Side-chain swaps in a minibinder against a NIPSNAP protein

The target was a NIPSNAP protein from Microbacteriaceae.

Target sequence: MTERTFQLRHYTTVPEHFDGFVAWWARTLPPLRARHGFAVESAYGIRDRHQFIWVVSHPGDRAAFEAAERRYADAADRAAAFAGIPNWMETMDITFVDAVTTTAQEIDRQEPGEAPQ

Starting binder: NFKYIDDEIAEEILARYVEKMRPAISGPPERREEILEELREELGKNGASPEEIAEIVRMVFNEAI

Here is the predicted structure of the unmutated complex.
């Protein structure tokens, strides 16, 4: 099964918290999400606006993603990682997105020993 | 500790809205805004200052990171 569900996360931090949030996120979230079957696809900081944008995915459809997210939300390792963190966020915008395959990505997938399609 | 809203009332309201937000966090933005509006109104009715309301909203967001 090759289906994956992708979720875009767009945060604005309290300005004074931006650098601390990015540092905490970078060392904490990717391994934590990976232990729960998620992959961190991309992450970007917009320092001048104190914004952080990242994409997370999970195998399966949206229902599978949401079930995994519910289990993750209740997990003890998540609770431990989140213990004592500052109240970073002023806003959060979270939405499911569809991956778009580019021509460059099609070529890369086909080059390692595959016939052209 | 909050200066204006009673701490126990604030904690009860926070707990309810954290749970209300969980199924809405990845859904339509309009539903999330509706929940936040309800939260702000309930906090205001219970004596929270604008600064206290902002802090409690941030605590709700922290649960969804």
């Amino acid at each position: 099964m090759t289906e994956r569900t992708f979720q875009l996360r767009h945060y604005t931090t309290v300005p004074e918290h931006f650098d601390g949030f990015v540092a905490w996120w970078a060392r904490t979230l990717p391994p934590l999400r990976a232990r729960h079957g998620f992959a961190v696809e991309s992450a970007y900081g917009i320092r001048d606006r104190h914004q952080f944008i990242w994409v997370v995915s999970h195998p399966g459809d949206r229902a599978a993603f949401e079930a995994a997210e519910r289990r993750y939300a209740d997990a003890a390792d998540r609770a431990a990682a989140f213990a004592g963190i500052p109240n970073w966020m002023e806003t959060m915008d979270i939405t499911f997105v569809d991956a778009v395959t580019t021509t460059a990505q099609e070529i890369d997938r086909q080059e390692p020993g595959e016939a052209p399609q | 500790n909050f200066k204006y809203i009673d701490d126990e009332i604030a904690e009860e309201i926070l707990a309810r809205y954290v749970e209300k937000m969980r199924p809405a966090i990845s859904g339509p933005p309009e539903r999330r805004e509706e929940i936040l509006e309800e939260l702000r109104e309930e906090l205001g009715k219970n004596g929270a200052s604008p600064e206290e309301i902002a802090e409690i909203v941030r605590m709700v967001f922290n649960e969804a990171i």

All structures and binding effects described here were predicted by computation, and none was measured.

(1) The first mutant changed binder Arg32 to Glu, Glu55 to Met and Glu63 to Leu. Arg32, in helix 2, had formed a salt bridge with target Asp93 and hydrogen-bonded to the Ile94 backbone. In helix 3, Glu55 had hydrogen-bonded to target Asn87, and the Glu63 backbone to target Arg78. Computed against the reference (the best design so far, here the start), the outcome was strongly negative for binding. No reliable complex emerged. Charge repulsion at Asp93 was a plausible contributor, although no swap was isolated.

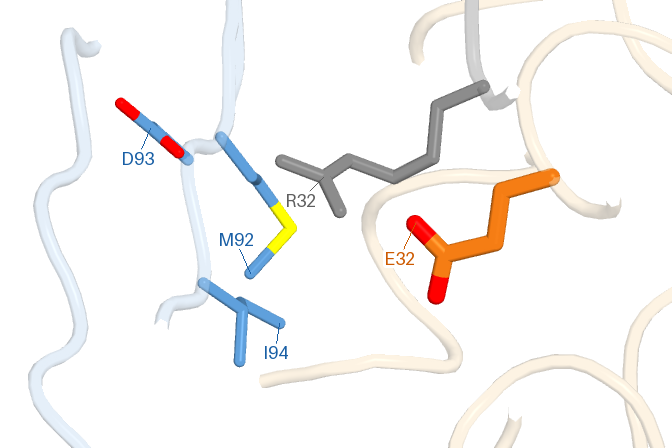
Binder Arg32 to Glu near target Met92, Asp93 and Ile94, with the old side chain gray, the new one orange and target residues blue. Throughout, dashed lines are the polar contacts of just the one model drawn; some don't hold up in repeat predictions, and the text doesn't count them.

(2) Binder Arg22, a helix 1 residue salt-bridged to target Asp74, was swapped to Glu. This mutant's predicted affinity was lower than that of the reference. Glu22 found no lasting partner, and binder Arg32 lost its bond to target Ile94. Placing one carboxylate near another was probably unfavorable.

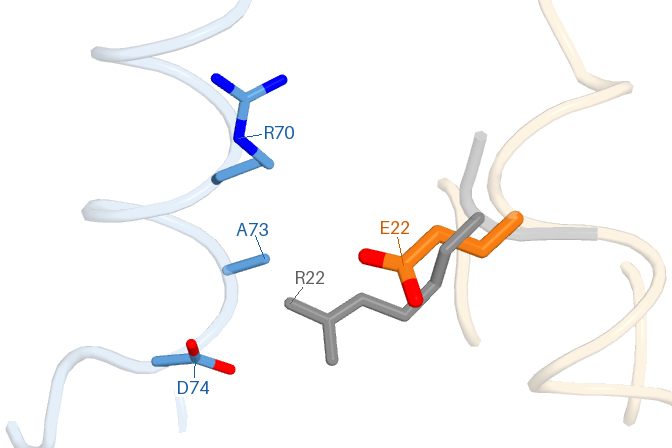
Binder Arg22 to Glu, with target Arg70, Ala73 and Asp74.

(3) Binder Met59 to Ile, Asn62 to Leu and Ile65 to Val were combined. Met59 had grazed target Asn87, Asn62 had hydrogen-bonded to the target's Pro86–Trp88 loop, and the terminal Ile65 had rested against target Trp24, Phe82, Trp88 and Met89. With these swaps in place, predicted binding fell sharply, and the binder could not be placed with confidence. Leucine's inability to form side-chain hydrogen bonds and valine's shorter reach may both have mattered.

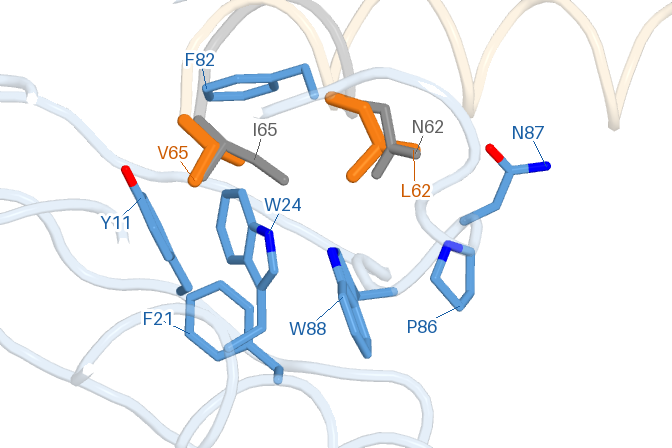
Binder Ile65 to Val and Asn62 to Leu, with target residues including Trp24, Phe82, Asn87 and Trp88.

(4) Binder Asn62 to Gly was tested alone, removing the amide that bonded to target Asn87 and the backbones of Pro86 and Trp88. The computed outcome versus the reference was strongly negative for binding, with no dependable pose. Glycine offers no side chain to the loop and tends to destabilize helices, and either effect could have been responsible.

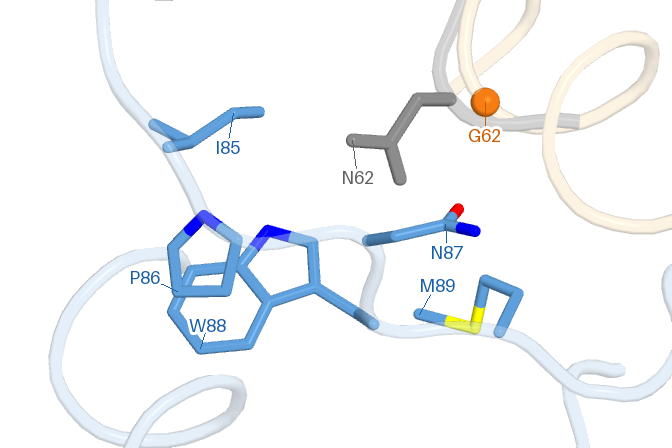
Binder Asn62 to Gly beside target Ile85 through Met89.

(5) Binder Arg22 to Asn replaced the partner of target Asp74 with a neutral residue. Predicted affinity was about the same as that of the reference, which was retained. The contacts changed just as they had with Glu22. The salt bridge therefore seemed dispensable, and the earlier penalty more likely came from the added negative charge.

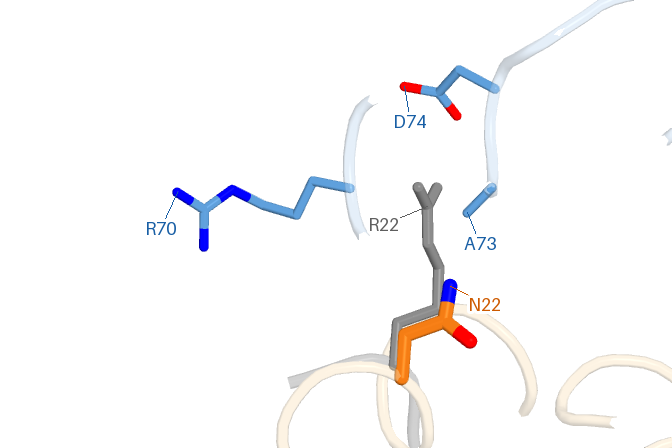
Binder Arg22 to Asn, with target Arg70, Ala73 and Asp74.

(6) Binder Glu55, hydrogen-bonded to target Asn87, was swapped to Leu. With Leu55 in place, modelled binding fell. Leucine lay against Asn87 without bonding to it, and binder Arg22 lost its salt bridge. A purely aliphatic group was presumably a poor match for this polar loop residue.

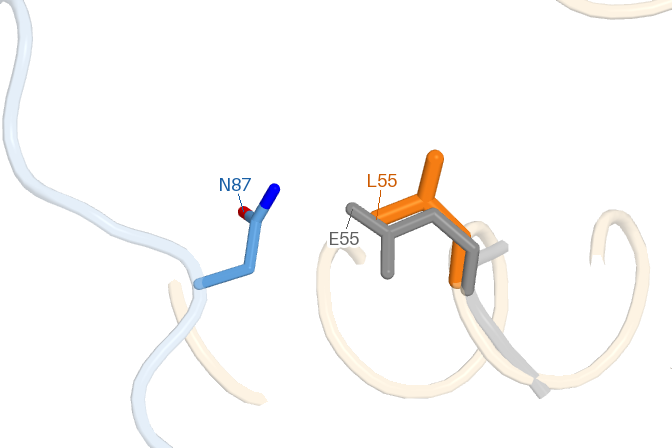
Binder Glu55 to Leu beside target Asn87.

(7) Binder Met59 to Tyr enlarged a helix 3 residue that had only brushed target Asn87. Computed against the reference, the outcome was negative for binding. Tyr59 leaned on Asn87 and binder Ile65 reached target Tyr11 and Phe21, but binder Arg22, Arg32 and Glu55 each lost a polar contact. The ring may have shifted the binder at a net cost.

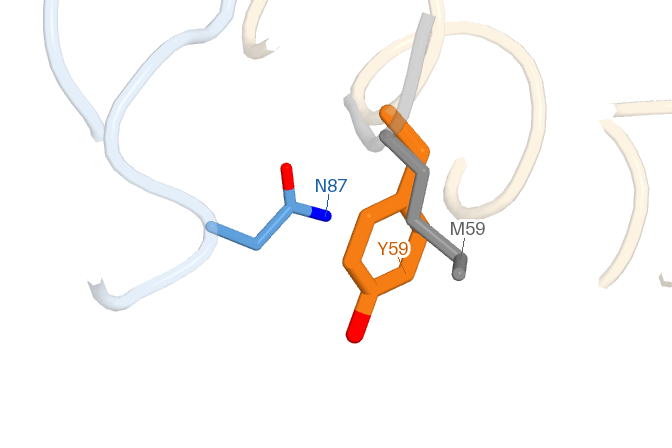
Binder Met59 to Tyr beside target Asn87.

(8) Binder Glu55 to Tyr exchanged the carboxylate bonded to target Asn87 for an aromatic ring. Predicted affinity was higher than that of the reference, and this mutant became the new reference. Tyr55 packed against Asn87, and the backbones of binder residues 55 and 59 both hydrogen-bonded to it. Binder Asn62 traded its Asn87 bond for one to the target Met89 backbone. Tyrosine apparently seated helix 3 against the loop in a way leucine had not.

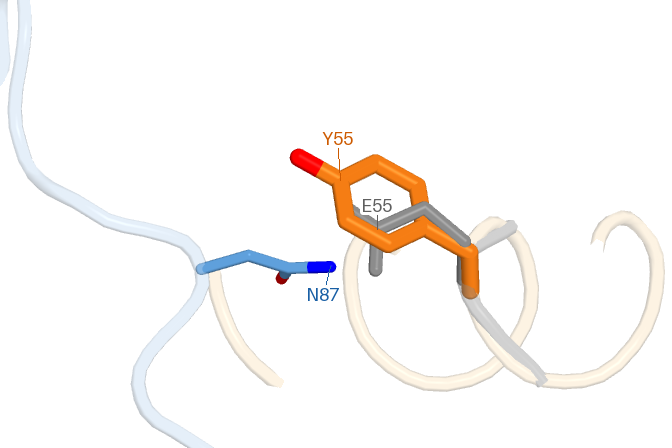
Binder Glu55 to Tyr beside target Asn87.

(9) Binder Arg58, which lay across target Val14, Met89 and Glu90 from helix 3, was swapped to His. With His58 in place, predicted binding dropped steeply, and no trustworthy complex was obtained. The short, mostly neutral ring probably could not replace a long, flexible side chain carrying a positive charge near Glu90.

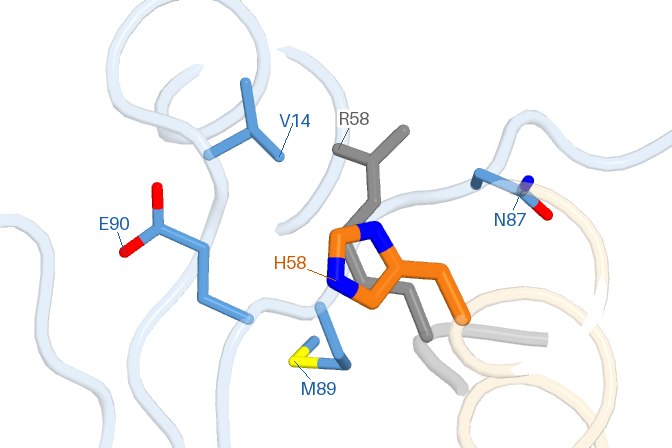
Binder Arg58 to His, with target Val14, Asn87, Met89 and Glu90.

(10) Binder Glu63 to Leu was paired with Ile65 to Val. The Glu63 backbone had bonded to target Arg78, while Ile65 had sat among target Tyr11, Phe21, Trp24, Phe82, Trp88 and Met89. The computed outcome versus the reference was strongly negative for binding. Leu63 kept the backbone bond. Val65 gained backbone bonds to target Arg9 and Tyr11 and touched Met92, but left Phe82 and Trp88. Poorer filling of this aromatic pocket was a possible cause, though Leu63 could not be excluded.

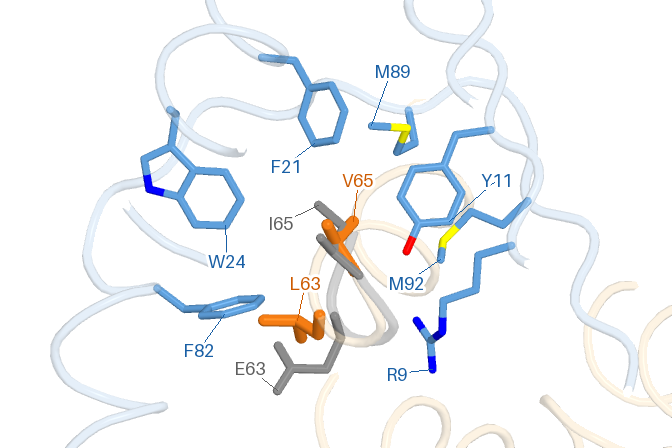
Binder Ile65 to Val and Glu63 to Leu, with target residues including Tyr11, Trp24, Phe82 and Met89.

(11) The next mutant carried binder Met59 to Phe, Asn62 to Lys and Ala64 to Asp. The Met59 backbone had bonded to target Asn87, and Asn62 to the target loop backbone. Ala64 had touched target Met92 and bonded through its backbone to Arg9. Predicted affinity was far below that of the reference, and the pose was uncertain. Crowding at the loop or a charge beside Met92 might each have contributed.

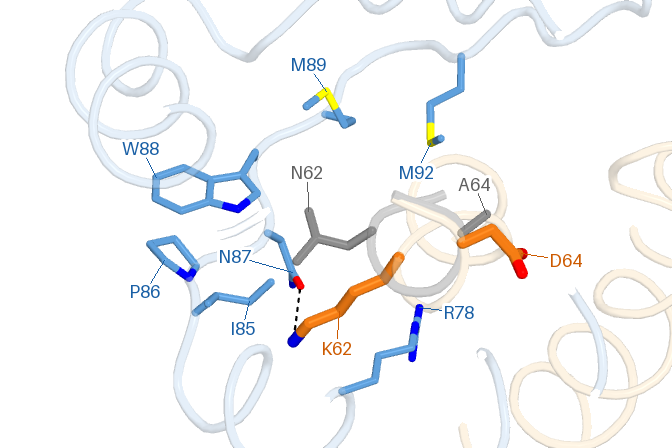
Binder Asn62 to Lys and Ala64 to Asp, with target Arg78, Ile85 through Met89, and Met92.

(12) Binder Arg58 to Met was combined with Glu63 to Asp. Arg58 had contacted target Val14, Met89 and Glu90, and the Glu63 backbone target Arg78. With both swaps in place, modelled binding fell sharply. Asp63 preserved its bond, but Met58 touched only target Asn87, and binder Phe61 and Asn62 lost contact with target Met89. As with His58, losing arginine was a likely cause, although aspartate also suits helices poorly.

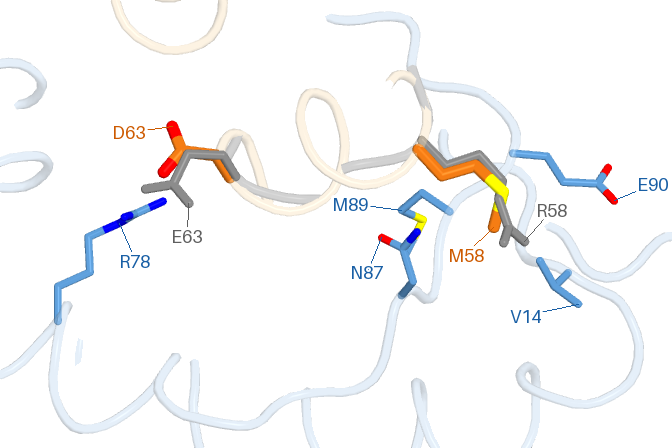
Binder Arg58 to Met and Glu63 to Asp, with target Val14, Arg78, Asn87, Met89 and Glu90.

(13) Binder Ile25 to Asp and Met59 to Glu introduced two acids. Ile25, in helix 1, had rested on target Met92 and Ile94, and the Met59 backbone had bonded to target Asn87. Computed against the reference, the outcome was strongly negative for binding, with no reliable placement. Pressing a carboxylate against nonpolar strand residues was probably costly, but the swaps were not separated.

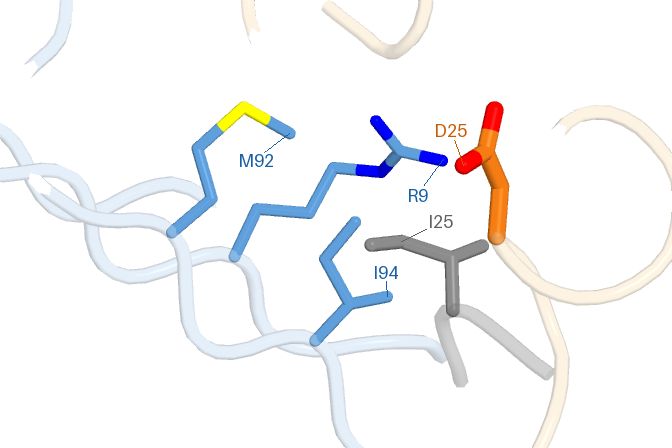
Binder Ile25 to Asp, with target Arg9, Met92 and Ile94.

(14) Binder Arg58 to Val, Asn62 to Gln and Ile65 to Phe altered the residues contacting, respectively, target Val14, Met89 and Glu90, the loop backbone, and the aromatic pocket. Predicted affinity was much lower than that of the reference, and no convincing pose was found. Losing Arg58 may have sufficed, so little could be concluded about the two larger side chains.

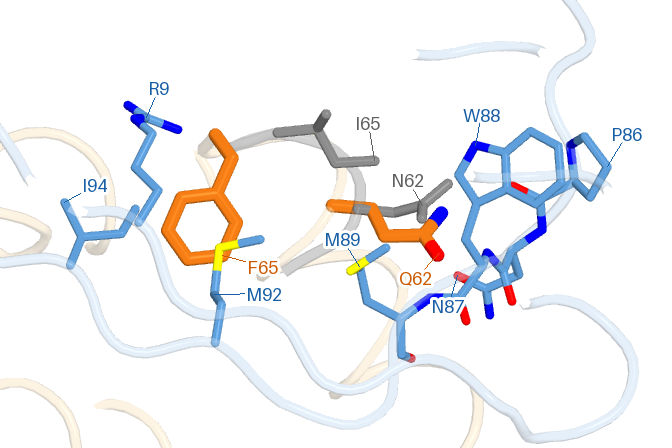
Binder Ile65 to Phe and Asn62 to Gln, laid onto the earlier design's pose, with target residues including Asn87, Trp88, Met89 and Met92.

(15) Binder Glu63 to Gln was paired with Ala64 to Phe. Their backbones had bonded to target Arg78 and Arg9, respectively, and Ala64 had touched target Met92. With these swaps in place, predicted binding rose, and the mutant became the reference. Both backbone bonds persisted, although Phe64 did not pack against Met92. Binder Arg58 gained a salt bridge to target Glu90, while binder Arg22 lost its own. The new bridge may have helped, but the contacts did not reveal which swap mattered.

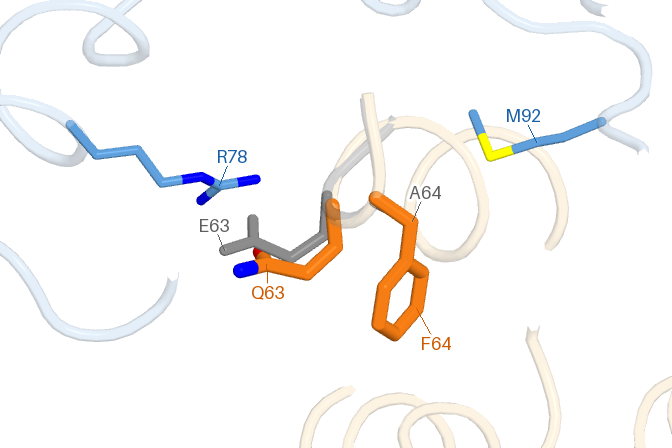
Binder Ala64 to Phe and Glu63 to Gln, with target Arg78 and Met92.

(16) Binder Phe61, whose ring lay along target Met89, Glu90, Thr91 and Met92, was swapped to Tyr. The computed outcome was essentially flat for binding, and the reference was kept. Tyr61 covered the same stretch, suggesting that the ring did the work and the hydroxyl was merely tolerated.

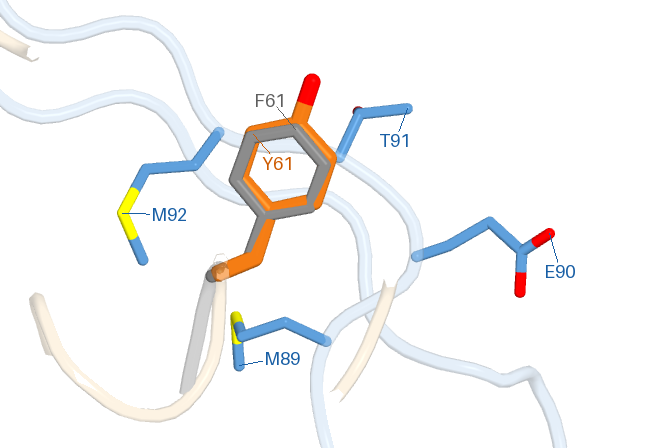
Binder Phe61 to Tyr along target Met89 through Met92.

(17) Binder Asn62 to Ser shortened the side chain bonded to the backbones of target Pro86, Trp88 and Met89. Predicted affinity was lower than that of the reference. Ser62 bonded only to target Asn87, and binder Arg58, Met59 and Ile65 each lost a contact. In this setting, the hydroxyl apparently could not make up for the amide's longer reach.

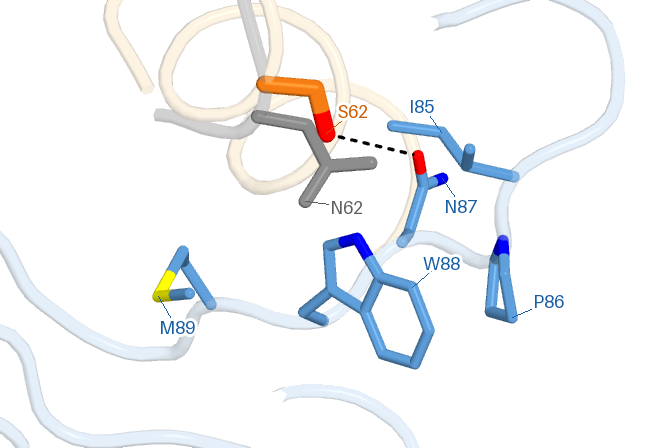
Binder Asn62 to Ser beside target Ile85 through Met89.

(18) Binder Tyr55 to Glu, Phe61 to Tyr and Asn62 to Ser were combined. Tyr55 had contacted target Asn87, Phe61 target Met89 through Met92, and Asn62 the loop backbone. With all three in place, modelled binding rose, making this mutant the reference. Glu55 and Ser62 hydrogen-bonded to Asn87, the Ser62 backbone bonded to target Arg78, and Tyr61 kept its packing. Binder Glu19 gained a salt bridge to target Arg70, and the binder Ile65 backbone a bond to target Tyr72. Since neither Tyr61 nor Ser62 had helped alone, and Tyr55 had earlier outperformed Glu55, the gain probably depended on the combination.

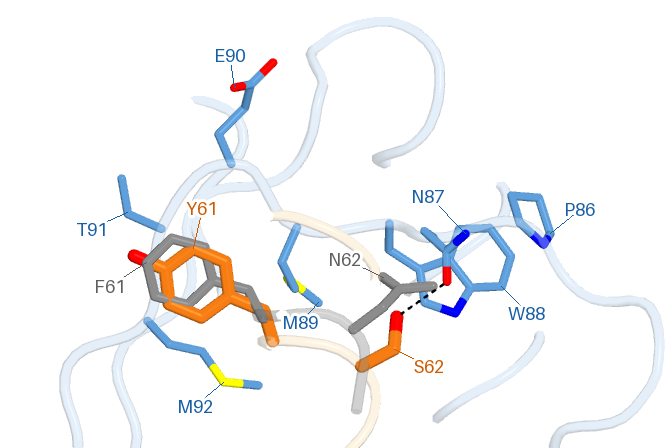
Binder Phe61 to Tyr and Asn62 to Ser, with target Pro86 through Met92.

(19) Binder Ile25 to His was paired with Ile65 to Val. Ile25 had grazed target Ile94. Ile65 had packed against target Trp24, Phe82, Met89 and Met92, with backbone bonds to Tyr72 and Arg78. Computed against the reference, the outcome was negative for binding. His25 made only glancing contacts. Val65 touched target Trp88 but lost Phe82, Met89 and both backbone bonds, and the binder disengaged from target Arg70. Valine again seemed too small, though His25 may have shared the cost.

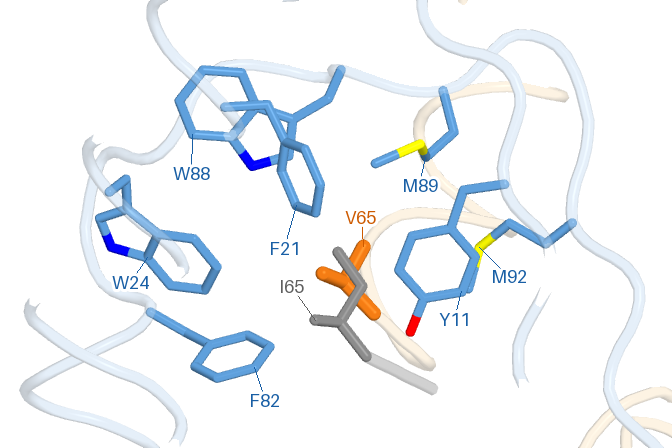
Binder Ile65 to Val, with target residues including Trp24, Phe82, Trp88, Met89 and Met92.

The best design overall was mutant 18, which had a confidently modelled interface and was predicted to bind far better than the start. It retained Tyr61, Ser62, Gln63 and Phe64, with position 55 restored to Glu.

Final binder: NFKYIDDEIAEEILARYVEKMRPAISGPPERREEILEELREELGKNGASPEEIAEIVRMVYSQFI

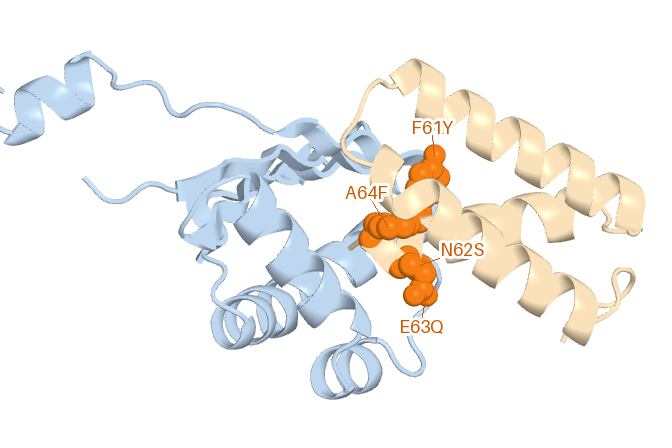
The final complex, with the target pale blue, the binder pale orange and side chains that differ from the start shown as orange spheres.

The predictions favored an interface carried by binder helix 3 and the chain end. They favored Arg58 beside target Val14 and Glu90, an aromatic ring at binder position 61 along target Met89 through Met92, and Ile65 against target Trp24 and Phe82. At the target's Asn87 loop, they favored Glu or Tyr at binder position 55 and a small hydrogen-bonding side chain at 62, with Ser preferred to Asn only alongside Glu55 and Tyr61. Binder positions 63 and 64 bonded to target Arg78 and Arg9 through the backbone, and Gln and Phe were favored there as a pair. Binder Ser26 on target Ile94 and Phe96, Arg32 on target Asp93, and Glu19 on target Arg70 supported the interface.

Single swaps argued against Glu22, Leu55, His58, Tyr59 and Gly62 in the binder. Val65, other replacements of Arg58, and acids at binder positions 25 and 32 were also disfavored in the predictions, but only in combination with other swaps.